An arginine on a helix of the target, holo-[acyl-carrier-protein] synthase from the Microgenomates group, reaches into the face of a nanobody, meeting its CDR1, its CDR3 and its framework at once.

The target sequence: MKIACGVDLVYLPRFKKSLKNGGDNFLRRIYHDKELKKTDTAHLAGIFAAKEAVIKALSLPVDSWQDISIDYKSNGAPEVKILSLKSSILNHSLSISHDGNYVIAQFTALY

The starting nanobody: QVQLVESGGGLVQAGGSLRLSCAASGSLAGLGEMGWYRQAPGKQRELVAAITTGGRTTYADSVKGRFTISRDNAKNTVYLQMNSLKPGDTAVYYCNLFRVIRSDYFEYWGQGTQVTVSS

Predicted complex (target, then binder):
């Protein structure tokens, strides 16, 4: 039994610039359509940070954003599904936090 | 600095095939999604096909079933096999590399290769 952990910190003004500069091409590369129901910068940055945290924890290819799906429970807590994973993960958890100009996501998995 | 060099364009009759290649070189070449865009005269540049480092592909609806994108990560090279070509596929085809580092967007373009499909 092993533990994998990944964390990602996103600076919102930099992320907003990337959204503006990349436009639809940035969005199609990173997000599933269902993740784009809300398009405010903090929301999108939270999803991006979450996907980056998963990629780091599991050593996925650096552009694996579309292999990861983020959704939210009715209480607002994030959920993650890893669409391409063929190995067993026993359990995992994702958390996202916002403060000022920053968003942080942490992903932990037992496998 | 990343440099993208396309090859394989040319003149072909409708129904024919071409294979485009794009080699990425320079610092951190191959660390990102690679793909092909095209631009016909008077039109906006549009996505044709893209492939991630892990092999996930995306195709424009207009080319599905006719075009196949592939990559060789050891050579930092992406290929576009173009079958059943139509005059509407006539355009300059540009290689693209996209990546995000620390939430910064980076995008690189080749100089383009002409594909002309005659009827």
């Amino acid at each position: 039994m092993k533990i994998a952990c990944g964390v990602d910190l996103v600076y919102l003004p930099r992320f907003k610039k990337s959204l503006k500069n990349g436009g639809d091409n940035f969005l199609r590369r990173i997000y599933h359509d269902k993740e784009l129901k809300k398009t405010d910068t903090a929301h999108l940055a939270g999803i991006f940070a979450a996907k980056e945290a998963v990629i780091k924890a599991l050593s996925l290819p650096v552009d694996s954003w579309q292999d990861i799906s983020i959704d939210y429970k009715s209480n607002g807590a994030p959920e993650v599904k890893i669409l391409s994973l063929k190995s067993s993960i026993l359990n995992h958890s994702l958390s996202i936090s916002h403060d000022g100009n920053y968003v942080i996501a942490q992903f932990t998995a037992l496998y | 600095q990343v440099q993208l060099v396309e090859s394989g364009g040319g003149l072909v009759q409708a129904g024919g095939s071409l294979r485009l290649s794009c080699a990425a070189s320079g610092s951190l070449a191959g660390l990102g999604e690679m793909g092909w865009y095209r631009q016909a005269p008077g039109k906006q540049r549009e996505l044709v096909a893209a492939i991630t480092t892990g092999g996930r592909t995306t195709y424009a609806d207009s080319v599905k079933g006719r075009f196949t994108i592939s990559r060789d990560n050891a050579k930092n090279t992406v290929y576009l096999q173009m079958n059943s070509l139509k005059p509407g596929d006539t355009a300059v085809y540009y290689c693209n590399l996209f990546r995000v580092i620390r939430s910064d967007y980076f995008e690189y373009w080749g100089q383009g290769t002409q594909v002309t499909v005659s009827s």

That arginine is R29, with both chains numbered sequentially rather than by an antibody scheme. Nearby, the binder's CDR3 lies against target F26, F48 and W65, while CDR2 meets target D63, Q66 and D67. All structures and binding effects here are computational predictions that only experiments could confirm. Each trial edits the best design so far, called the incumbent.

## Positions 98 and 107

What do F98->L and E107->D do in CDR3? Together they are expected to reduce affinity. In the incumbent, binder F98 rests against target F26, R29 and W65, and binder E107 forms a salt bridge with that same arginine. Both replacements are smaller and may fall short of these partners, but the variant cannot be placed reliably enough to tell.

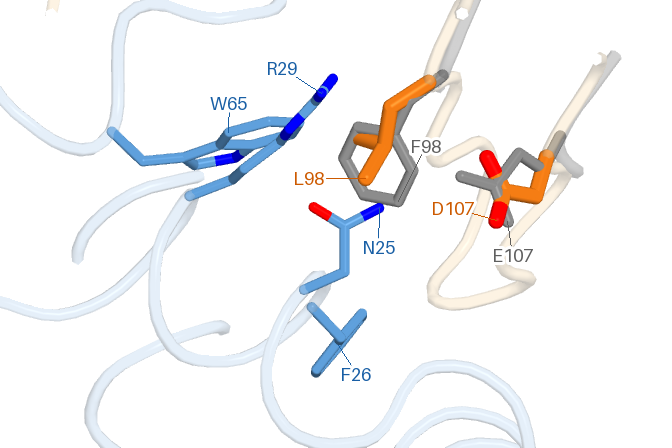
F98->L and E107->D near target F26, R29 and W65, with old side chains in gray, new ones in orange and target residues in blue. The close-ups each come from a single predicted structure, whose polar contacts are dashed; the discussion ignores those that don't recur across predictions.

## Positions 53 and 105

How does the binder fare with T53->H in CDR2 and Y105->N in CDR3? Predicted affinity falls. Histidine keeps the backbone hydrogen bond to target D63 but loses threonine's side-chain bond and packing. Asparagine adds a hydrogen bond to target S18 and still touches F26, yet gives up tyrosine's packing against S18, N21 and G22. Either loss could be responsible.

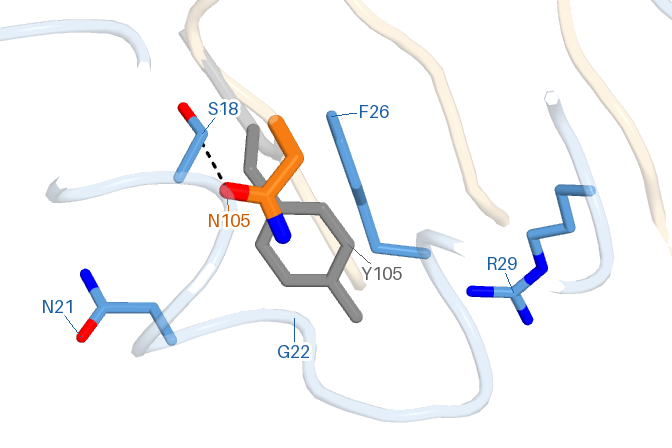
Y105->N beside target S18, N21, G22 and F26.

## Positions 33 and 105

What about E33->V in CDR1 with Y105->L? This pair is expected to enhance affinity, and both edits carry forward. Valine gives up salt bridges to target R28 and R29, but stays against R29 and adds packing on D63. Leucine keeps tyrosine's hold on target S18 and F26.

Elsewhere, binder S103 gains contact with target F15, while binder D104 and E107 lose their salt bridges. Compact nonpolar contacts may outweigh the lost charge pairs, though neither edit can be credited alone.

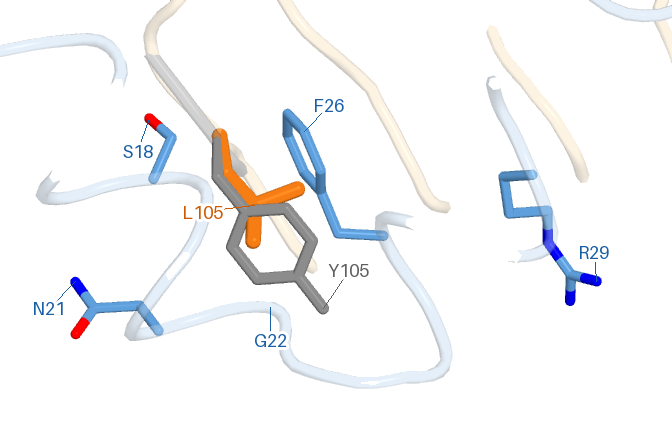
Y105->L with target S18, N21, G22 and F26.

## Position 54

Does G54->P suit CDR2? It is expected to reduce affinity. Proline settles against target P61, which glycine only grazes, but binder T52 and T53 stop packing on target D63. The rigid ring probably shifts the loop at its neighbours' expense.

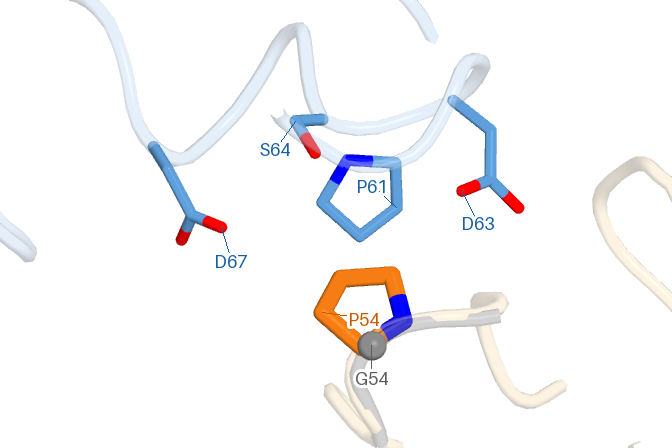
G54->P near target P61 and D63.

## Position 103

What follows from S103->D in CDR3? Modelled affinity drops sharply. Aspartate forms a salt bridge with target R14, touches V10 and hydrogen bonds to the backbone of Y11, while losing serine's contact with F15. These contacts alone do not explain the drop. One possibility is that stripping water from a charged group costs more than its new partners repay.

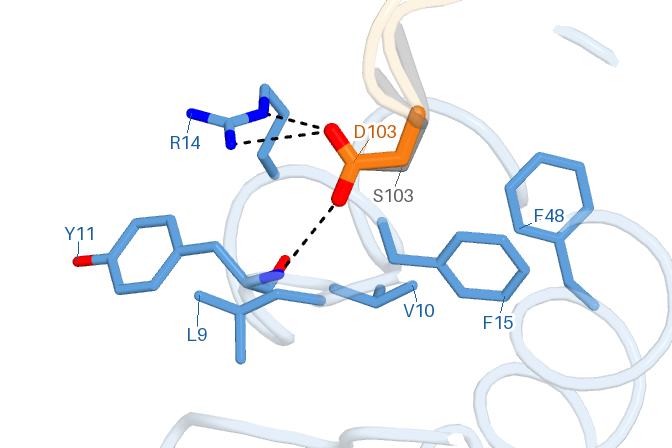
S103->D among target V10, Y11, R14 and F15.

## Positions 53 and 56

How does CDR2 respond to T53->S and R56->Y? The edits are expected to reduce affinity. Serine preserves the hydrogen bonding to target D63 but, lacking threonine's methyl group, loses the packing. Tyrosine still lies against target Q66 but cannot replace arginine's salt bridge to D67.

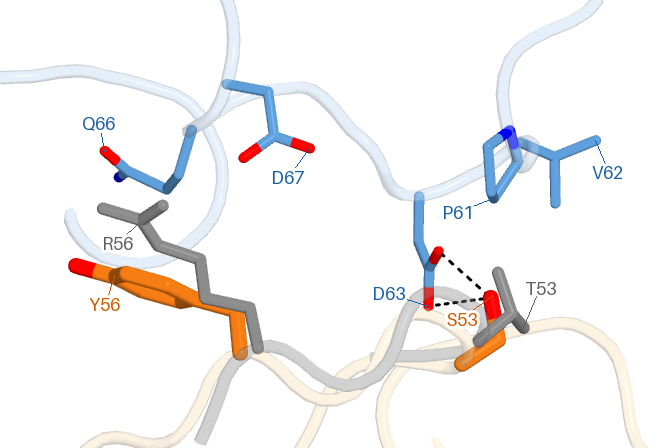
T53->S and R56->Y with target D63, Q66 and D67.

## Position 104

What does D104->I do in CDR3? It is expected to enhance affinity and joins the incumbent. Both side chains lean on target R14, and the aspartate has already lost its salt bridge there. Isoleucine plausibly makes a better partner for the arginine's hydrocarbon stem. Binder V100 also gains contact with target F26.

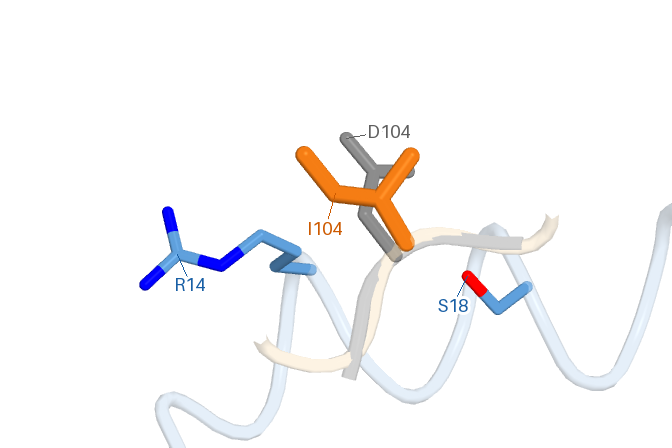
D104->I beside target R14 and S18.

## Positions 32 and 103

What happens with G32->R in CDR1 and S103->I? A large loss of affinity is predicted. In the incumbent, binder G32 only brushes target D63, while binder S103 fits against target R14 and F15. Bulkier residues may crowd either spot, but the edited complex is too uncertain to show this.

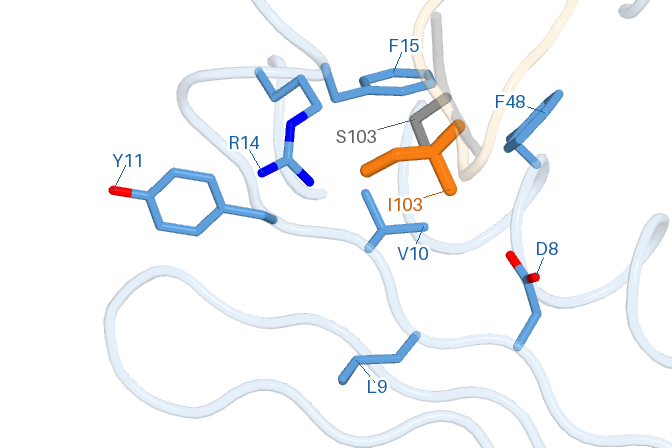
S103->I near target V10, R14, F15 and F48.

## Positions 33 and 104

Do V33->I and I104->V make a difference? Affinity is expected to stay about the same, so the incumbent stands. Binder residue 33 still touches target R29 and D63, and residue 104 still touches target R14. Both positions seem to accept either branched side chain, although opposing effects could be cancelling.

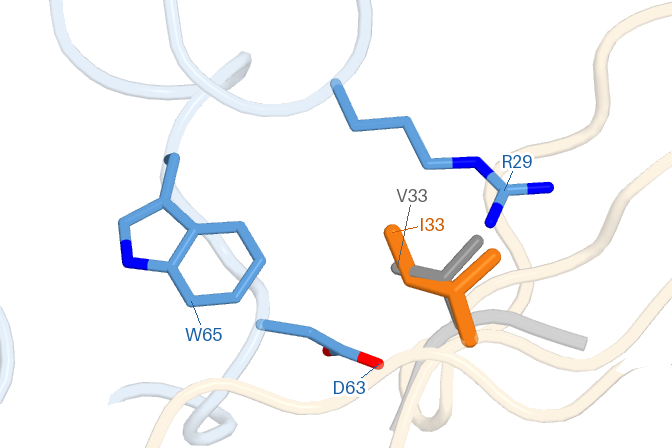
V33->I with target R29, D63 and W65.

## Positions 56 and 98

Where does R56->Y lead when paired with F98->M? The combination is expected to reduce affinity greatly. It removes the charge that pairs with target D67 and the ring that sits among target N25, F26, R29 and W65. Flexible methionine may be a poor substitute for a flat ring, but no dependable binding geometry emerges to check.

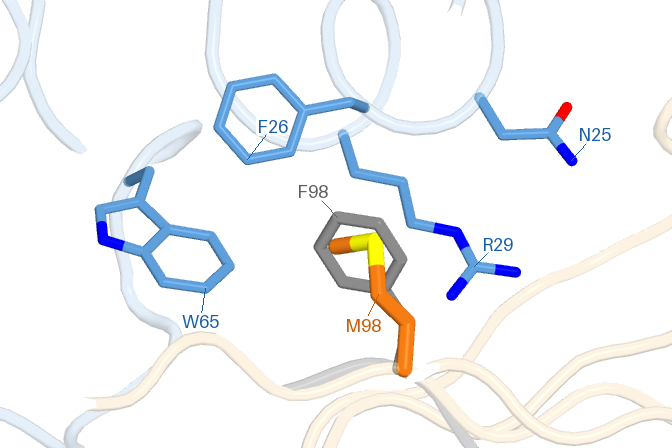
F98->M among target N25, F26, R29 and W65.

## Position 102

What comes of R102->G in CDR3? Predicted affinity is essentially unchanged, and the edit is not kept. Glycine removes a positive charge close to target R14, but the backbone hydrogen bond to that residue goes too. The relief and the loss may offset each other.

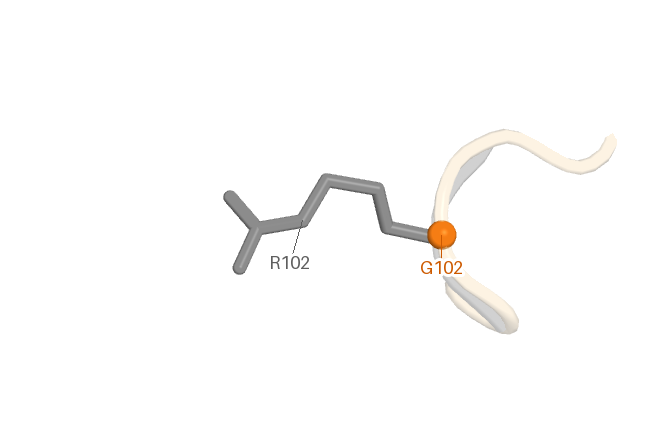
R102->G, with no target residue near enough to be drawn.

## Positions 31 and 105

How do L31->H in CDR1 and L105->N fare? They are expected to reduce affinity substantially. Binder L31 only skims target V62, and histidine finds no lasting partner. Asparagine stays against target S18 and F26 but loses the backbone hydrogen bond to S18. These modest changes do not fully explain so large an effect, though a polar amide may suit F26 less well than leucine does.

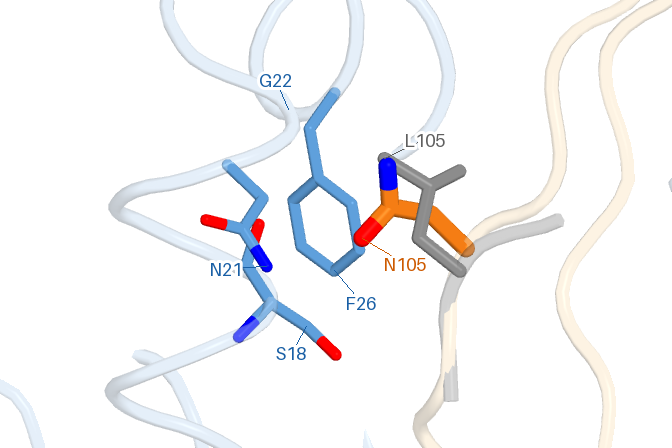
L105->N beside target S18 and F26.

## Positions 33 and 56

What if threonine goes in twice, as V33->T and R56->T? Computed affinity declines. At binder position 33, a side-chain hydrogen bond to target D63 replaces packing on R29 and D63. At 56, the salt bridge to target D67 becomes a hydrogen bond, and contact with Q66 disappears. The new bonds apparently fail to cover the losses.

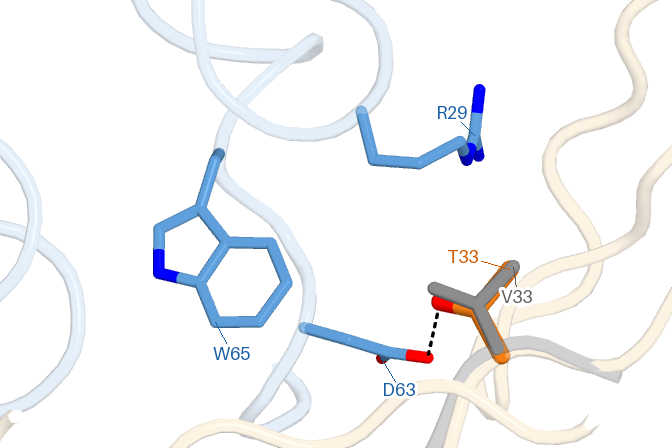
V33->T near target R29, D63 and W65.

## Positions 103 and 105

How does CDR3 take S103->G and L105->P? This pair is expected to reduce affinity. Glycine retains its backbone bond to target S18 but has no side chain to rest on R14 and F15. Proline does the reverse: it packs against target S18 and F26 but loses the backbone bond, perhaps because it has no amide hydrogen to donate.

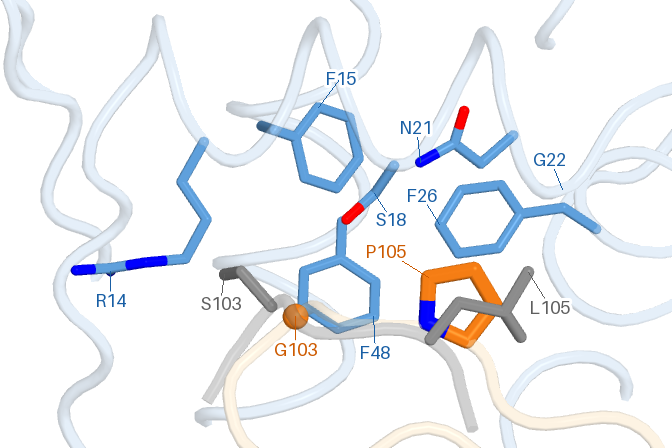
S103->G and L105->P with target R14, F15, S18 and F26.

## Positions 32 and 56

What is the effect of G32->H with R56->G? Affinity is predicted to fall steeply. Glycine removes the side chain that engages target Q66 and D67, while histidine adds bulk near target D63. Either could unsettle the interface, but the variant has no trustworthy modelled position from which to judge.

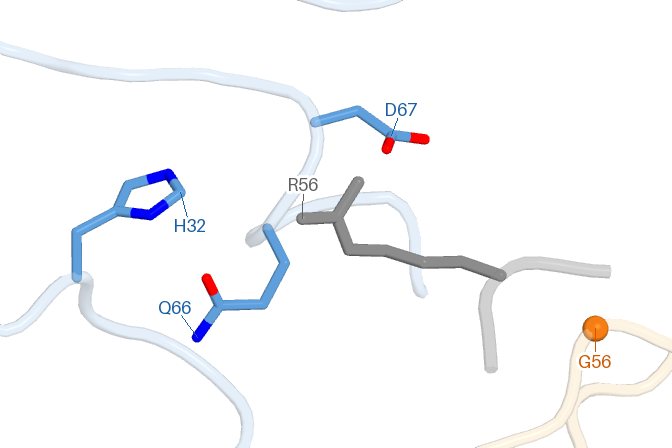
R56->G near target H32, Q66 and D67.

## Positions 58 and 99

What do T58->D in CDR2 and R99->Q in CDR3 bring? They are expected to enhance affinity, and both are kept. Neither original residue touches the target consistently, nor does the glutamine. Aspartate, however, forms salt bridges with target R28 and R29, while binder L47 gains contact with target R28 and binder F98 with target I30. The charge pairing is the likelier cause, though the edits are not tested separately.

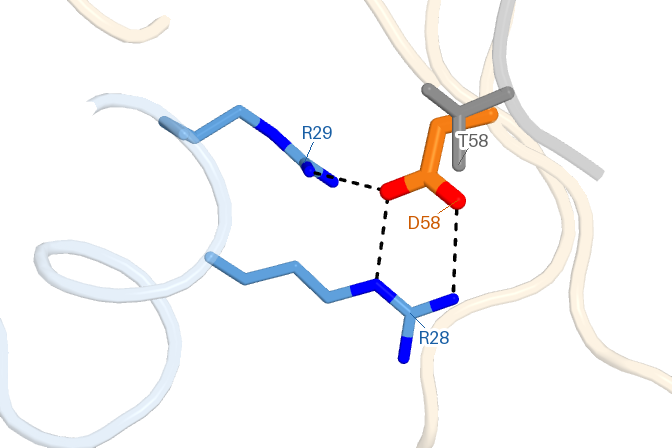
T58->D beside target R28 and R29.

## What this target wants

The best design overall carries E33->V, T58->D, R99->Q, D104->I and Y105->L. Its interface is modelled with confidence, and it is expected to bind much more strongly than the starting nanobody.

Its sequence: QVQLVESGGGLVQAGGSLRLSCAASGSLAGLGVMGWYRQAPGKQRELVAAITTGGRTDYADSVKGRFTISRDNAKNTVYLQMNSLKPGDTAVYYCNLFQVIRSILFEYWGQGTQVTVSS

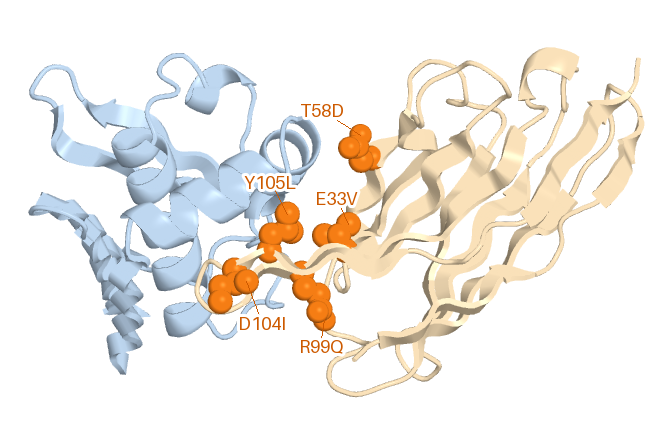
The whole final complex, with the target in pale blue, the binder in pale orange and side chains that differ from the start as orange spheres.

The predictions favor a nonpolar core, with binder F98 against target F26, R29, I30 and W65, and binder V100 against target F48 and W65. Around it, they favor branched hydrophobic side chains: valine or isoleucine at binder positions 33 and 104, and leucine at 105. The preferred polar contacts are binder T53 with target D63, binder R56 with target D67, and binder D58 with target R28 and R29. A small, neutral serine suits binder position 103, whose backbone joins that of 105 in bonding to target S18.

The clearest things to avoid in the binder are proline at 54 and aspartate at 103, each tested alone. Paired edits also argue, less directly, against bulk at 32 or 103, asparagine or proline at 105, and replacing T53, R56 or F98.